The target is a 10 kDa chaperonin, from the family that caps the chaperonin folding chamber. The site centres on its hydrophobic C-terminal strand and nearby tyrosines.

Target sequence: MKAIGNNLIVDMTKIGVSETKGGLFLAEKQREDIRYAEGTVLSVGNNVVGIKEKDIIYFDKNNTHQIEIKKDIYQVVNMAHVVVVL

Starting 72-residue minibinder: HPPPESSAEVAAKRKRALELLEELHKKYGNNVSLFVGGIPVETLEEQIRVIKTAPADQLEPLIDVFELILDN

Modelled complex:
Amino acid sequence: MKAIGNNLIVDMTKIGVSETKGGLFLAEKQREDIRYAEGTVLSVGNNVVGIKEKDIIYFDKNNTHQIEIKKDIYQVVNMAHVVVVL
Amino acid sequence: HPPPESSAEVAAKRKRALELLEELHKKYGNNVSLFVGGIPVETLEEQIRVIKTAPADQLEPLIDVFELILDN
Repeated sequence: MKAIGNNLIVDMTKIGVSETKGGLFLAEKQREDIRYAEGTVLSVGNNVVGIKEKDIIYFDKNNTHQIEIKKDIYQVVNMAHVVVVL
Repeated sequence: HPPPESSAEVAAKRKRALELLEELHKKYGNNVSLFVGGIPVETLEEQIRVIKTAPADQLEPLIDVFELILDN
């Protein structure tokens, strides 16, 4: 799979899942309608700078598009909406 | 209809953002990059400079994401 231009294809991690911290943190994050999401980069467009495949990114999920590839759901994220790369 | 943020409120946000940035670098080292308007800011020195000069409306996304990362 290949992203185009300034876009990324991202496998989004479920927000607020924590097996070790218990429900208090999870409940607060879920209740606040978290605007930002964590994901793993699967593909980077040719114009993307500073982000590579397998990077973990945090991005604004309000401006993403969902796609389905072979029964799996992924997000198309524009690099302009990335906030942090780890 | 809330009024614009005061200079004291903005200064408090900058202080919070800088504190969180330091915690991120303690946890992840040099693997932390910020993106501002699609432009990577890859060094701690540049990240500090960006936070010290950013408009207030750019600080809130940073604080929210820093807190999200550190809660994981």

Structures and outcomes here are all computed, and none is measured. Initially, binder strand 1 pairs with target Val83 and Val85, while binder helix 3 covers target Tyr36, Tyr58 and Val84. All mutations are in the binder, and each variant is compared with the best design so far, the reference.

## Variant 1

Q: How does P61Y/V65M/L68M fare against the reference?

A: It is predicted to fare worse. Tyr61 settles against target Tyr36 and Met68 keeps leucine's partners, but Met65 trades target Val84 for Phe59. Compact valine may fit that central spot better than flexible methionine.

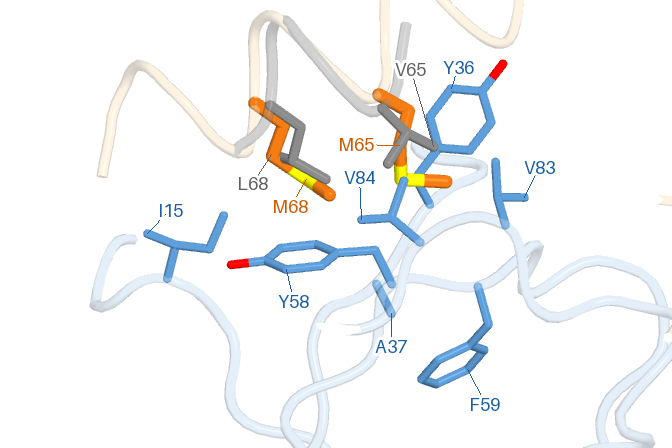
V65M/L68M near target Tyr36, Tyr58 and Val84, with old side chains gray, new ones orange and target residues blue. The close-ups each come from a single predicted structure, whose polar contacts are dashed; the text goes by what most predictions agree on, which may be fewer bonds.

## Variant 2

Q: G38S/P61F/L62F: keep, cut or indifferent?

A: Cut; predicted binding worsens. Ser38 touches target Met79 and hydrogen-bonds to Ala80's backbone, while Phe61 and Phe62 firm up contacts with target Tyr36 and Val83. These gains don't explain the decline.

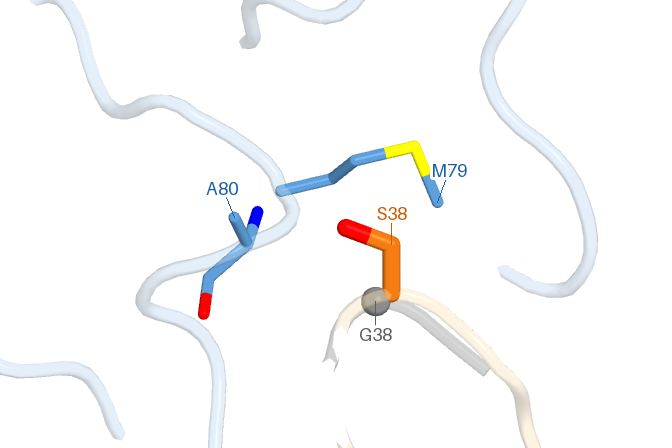
G38S beside target Met79 and Ala80.

## Variant 3

Q: Does E60R/L62F/L68M leave binding better or worse?

A: Better, by prediction, and this becomes the reference. Phe62 rests on target Val83, which leucine only grazed, and Met68 adds target Ala37 to the two tyrosines. Arg60 has no steady contact. Fuller hydrophobic coverage may help, though both contacting mutations also appeared in losing variants.

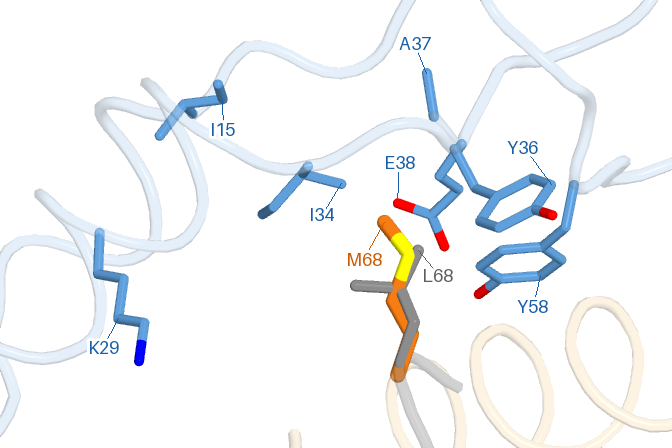
L68M near target Tyr36, Ala37 and Tyr58.

## Variant 4

Q: How does V32N/G38N/F66Y compare?

A: It is expected to fare far worse. Asn32 meets target Leu86, Asn38 hydrogen-bonds to target Ala80's backbone, and Tyr66 stays on target Val84. Contacts grow, but burying polar groups or losing glycine's flexibility could cost more.

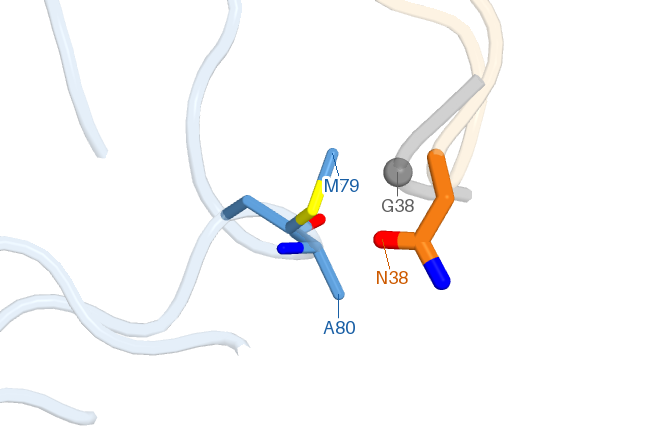
G38N beside target Met79 and Ala80.

## Variant 5

Q: What's the call on H1S/F35M?

A: Keep; predicted binding improves, giving a new reference. Met35 retains the backbone bond to target Val83 and contacts with target Ile51, Val82, Val83 and Val85. It gives up target Gly50, which binder Pro40 picks up. Ser1 makes no steady contact, so methionine's pliable fit is the likelier cause.

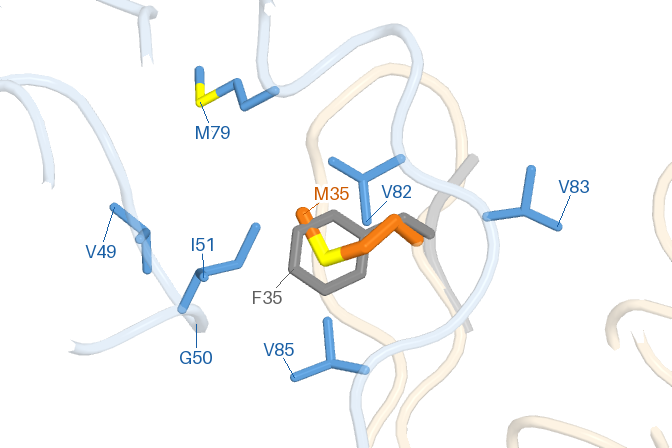
F35M among target Ile51, Val82, Val83 and Val85.

## Variant 6

Q: Is binding better or worse with G38M/P40E/F62L?

A: Far worse in the model. Met38 reaches target Asn6, Met79 and Ala80, but Glu40 loses target Val49 and Leu62 only brushes target Val83. Two hydrophobic contacts fade, and a third replacement for Gly38 accompanies a decline.

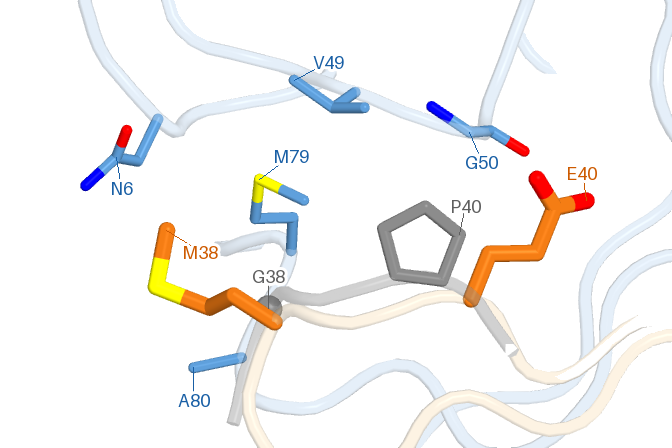
G38M/P40E near target Val49, Gly50, Met79 and Ala80.

## Variant 7

Q: How does H25V/S33T/V50A fare?

A: About equally, by prediction, so the reference stays. Binder positions 25 and 50 have no steady target contact. Thr33 holds target Val85 through its backbone as serine did, a bond that needs no particular side chain.

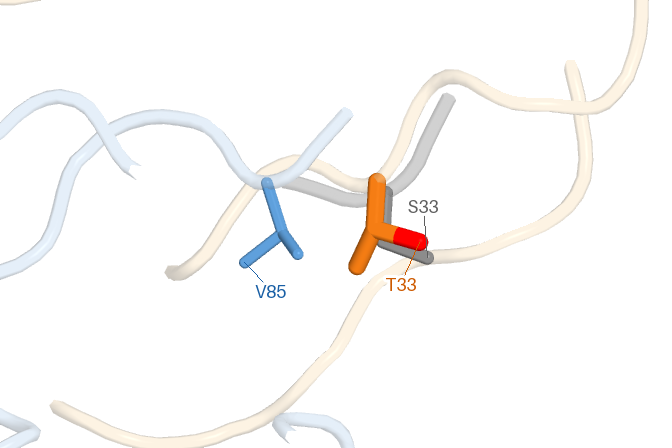
S33T beside target Val85.

## Variant 8

Q: Keep or cut L34M/V65E/I69F?

A: Cut; the prediction is far worse, with no reliable binding pose. Val65 and Ile69 both sat on target Tyr58 and Val84. A buried charge at 65 or a bulky ring at 69 could disrupt that patch.

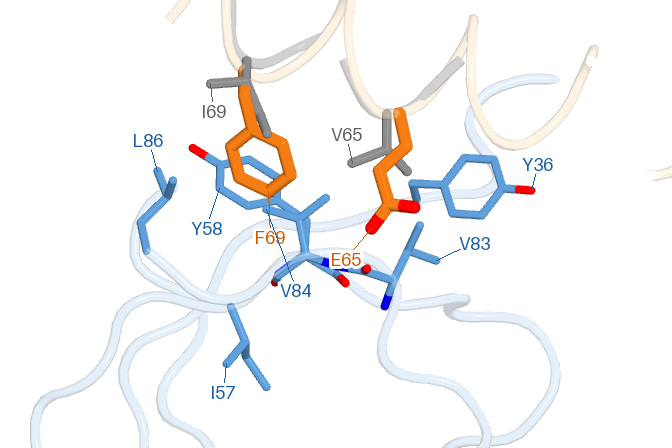
V65E/I69F laid onto the earlier pose, near target Tyr36, Tyr58 and Val84.

## Variant 9

Q: Does M35V/M68A/I69G help or hurt?

A: It hurts predicted binding badly. Shorter Val35 loses target Ile51 and Val85. Ala68 gains target Val17 and a backbone bond to Tyr58 but loses Tyr36 and Ala37, while Gly69 leaves target Val84. Shrinking all three probably hollows out the interface.

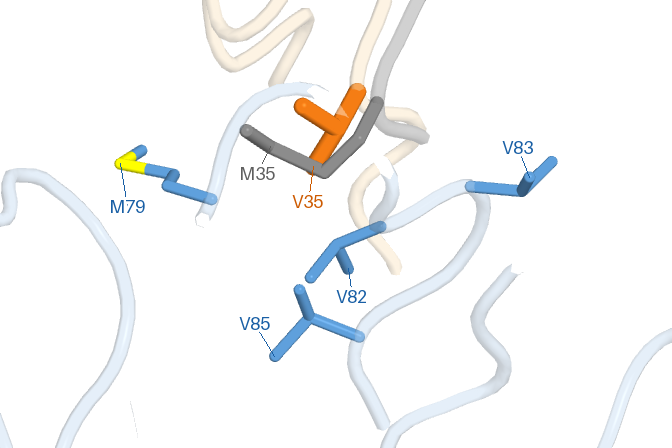
M35V near target Val82, Val83 and Val85, with the old binder laid onto the new pose.

## Variant 10

Q: How does Y28W/L34M/D64N measure up?

A: About equally in the model, and it isn't carried forward. Trp28 still covers target Leu86, Met34 remains peripheral, and Asn64 stays on target Tyr36. Each roughly preserves its predecessor's role.

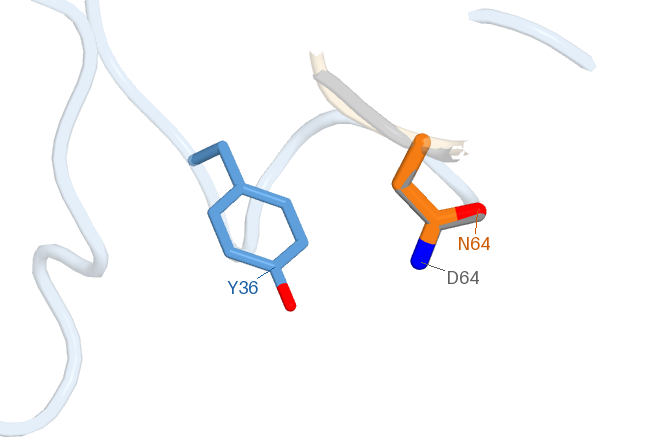
D64N beside target Tyr36, with the old binder laid onto the new pose.

## Variant 11

Q: What's the verdict on Y28W/D64K/F66D?

A: Cut; predicted binding is far worse, with no dependable pose. Trp28 was just tolerated, so suspicion falls on Lys64, which reverses the charge beside target Tyr36, and Asp66, which replaces the ring against target Val84 with a charge.

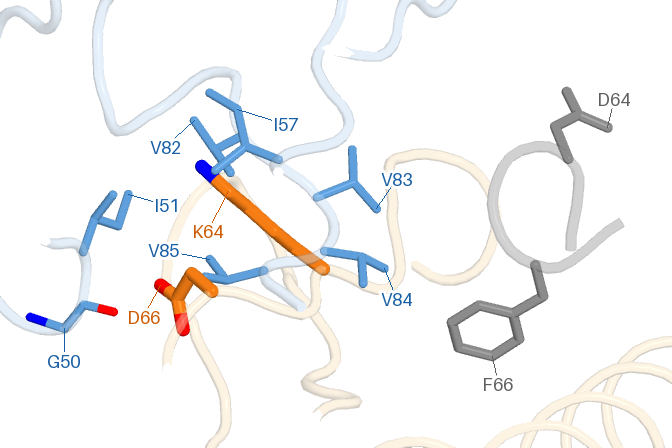
D64K/F66D laid onto the earlier pose, near target Val83 and Val84.

## Variant 12

Q: Better or worse with N31V/S33M/G37Y?

A: Neither; computed binding looks about equal, so the reference stands. Met33 keeps its backbone bond and adds contacts with target Gly50 and Val85, to no evident benefit. Val31 and Tyr37 still only skim the target.

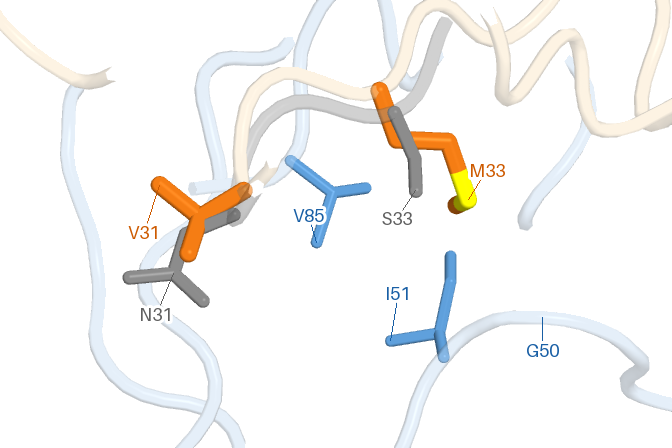
S33M/N31V near target Gly50, Ile51 and Val85.

## Variant 13

Q: How does V32I/L34F/E42N fare?

A: Far worse, by prediction. Ile32 gains target Leu86, Phe34 still just grazes target Val83 and Val84, and Asn42 loses a faint touch on target Gly50. Such small shifts don't explain the drop.

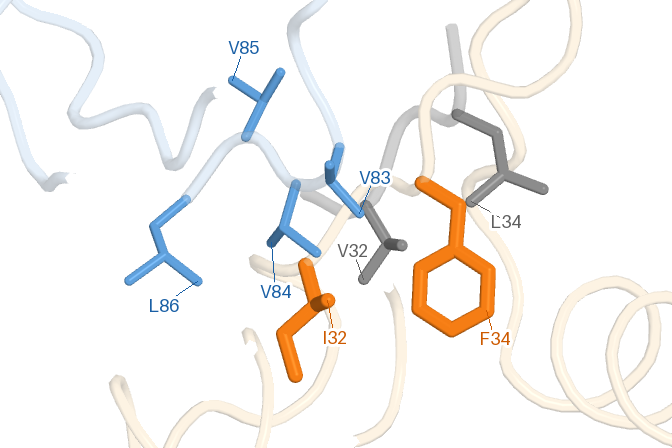
V32I/L34F along target Val83 to Leu86.

## Variant 14

Q: E42K/P61E/I69F: keep or cut?

A: Cut; modelled binding is far worse and no trustworthy pose emerges. Binder positions 42 and 61 had only light contacts, whereas Ile69 sat on target Tyr58 and Val84. Phe69 is again a suspect, though both charge changes may contribute.

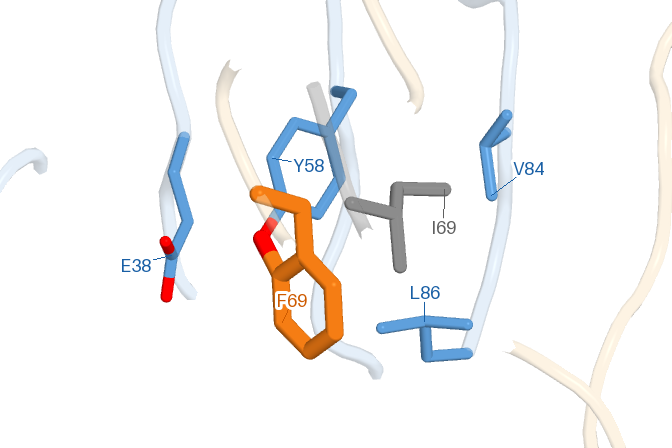
I69F near target Tyr58, Val84 and Leu86.

## Variant 15

Q: Where does S33A/P40V/D64E leave binding?

A: Worse, as predicted. Ala33 keeps its backbone bond and Glu64 stays on target Tyr36. However, Val40 loses target Val49 and binder Met35 slips off target Val85. Proline's rigid ring may help seat this region.

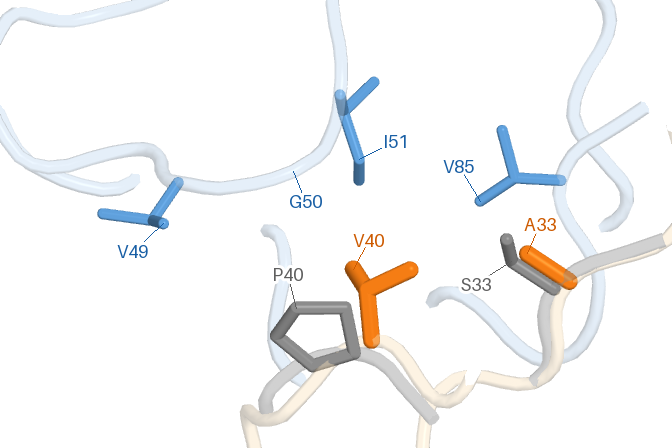
S33A/P40V near target Val49, Gly50 and Val85.

## Variant 16

Q: How does S33D/I69F compare?

A: It is predicted to fare far worse, with no credible pose. Asp33 would put a charge near target Val85, but Phe69 is common to three variants that lose the pose, suggesting crowding at target Tyr58 and Val84.

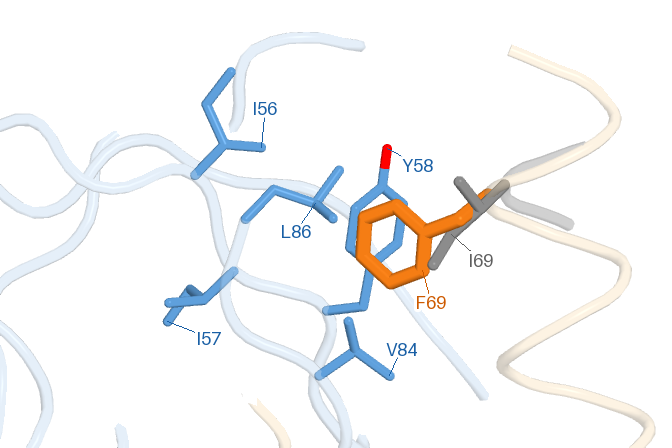
I69F laid onto the earlier pose, near target Tyr58 and Val84.

## Variant 17

Q: What's the call on L34K/F66Y?

A: Cut; expected binding worsens sharply. Tyr66 still meets target Val84 and Lys34 remains marginal, but binder Phe62 loses target Val83 and binder Asp64 loses target Tyr36. Added polarity may unsettle helix 3.

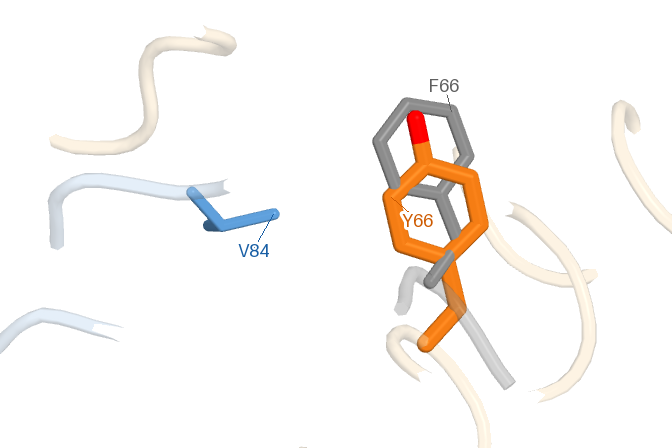
F66Y beside target Val84.

## Variant 18

Q: Does S33T/P61A/D64N leave binding better or worse?

A: Better, by prediction, making it the reference. Thr33 preserves strand pairing, Ala61 nestles against target Tyr36, and Asn64 adds a hydrogen bond to target Glu32. S33T and D64N each appeared in neutral variants, so helix-friendly alanine, or the combination, may be responsible.

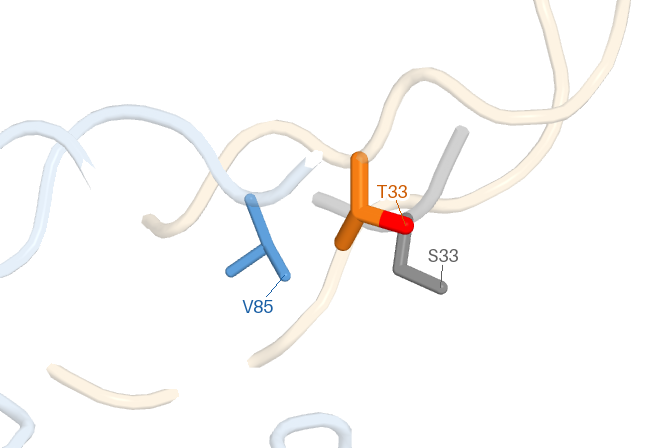
S33T beside target Val85.

## Variant 19

Q: How does E42D/N64R/I69Y fare?

A: Far worse in the model, with no convincing pose. Asp42 alters a marginal contact, Arg64 replaces target Glu32's hydrogen-bond partner, and Tyr69 puts another ring where isoleucine met target Tyr58 and Val84. Crowding is again plausible.

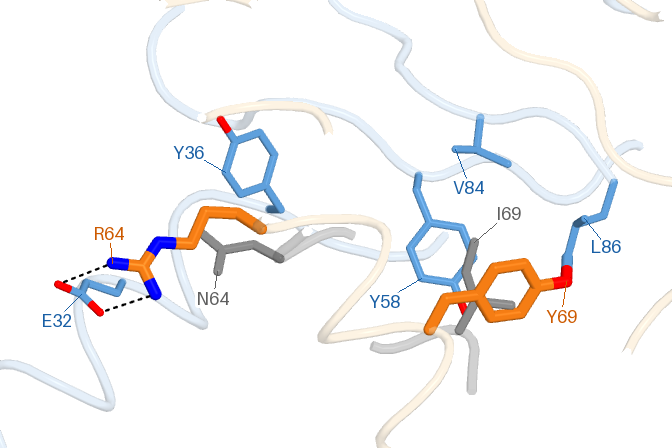
I69Y/N64R near target Glu32, Tyr36, Tyr58 and Val84.

## What the target wants

Variant 18 is the best overall, predicted to bind far better than the start, with a confidently modelled interface. It carries H1S/S33T/F35M/E60R/P61A/L62F/D64N/L68M.

Final sequence: SPPPESSAEVAAKRKRALELLEELHKKYGNNVTLMVGGIPVETLEEQIRVIKTAPADQLRAFINVFEMILDN

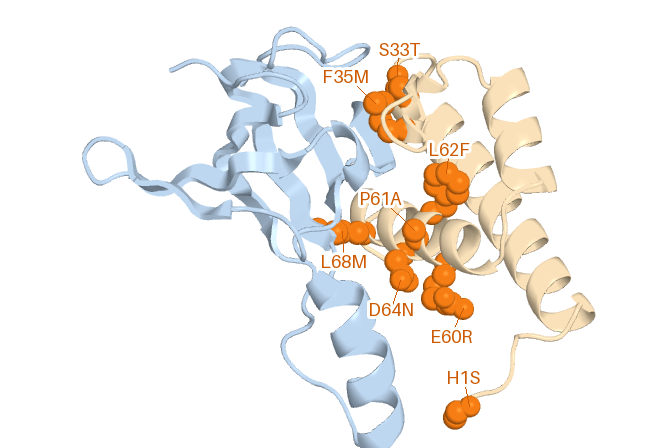
The final complex, with target pale blue, binder pale orange and changed side chains as orange spheres.

The predictions favor backbone pairing from binder positions 33 and 35 to target Val85 and Val83. Position 33 tolerates several uncharged residues, while 35 suits a long, flexible hydrophobe. Nearby, binder Pro40 covers target Val49 and Gly50, and binder Tyr28 covers target Leu86.

On helix 3, they favor closely fitted hydrophobes: small Ala61, aromatic Phe62 and Phe66, branched Val65 and Ile69, and flexible Met68. These cover target Tyr36, Tyr58, Val83 and Val84. Polar contacts belong at the rim, where binder Asn64 and Arg60 meet target Glu32, and binder Asp71 forms a salt bridge with target Lys14.

Because mutations came in groups, individual blame is an inference. Still, the predictions argue against rings at binder position 69, polar groups at 65 or 66, replacing Gly38 or Pro40, and shrinking 35, 68 and 69 together.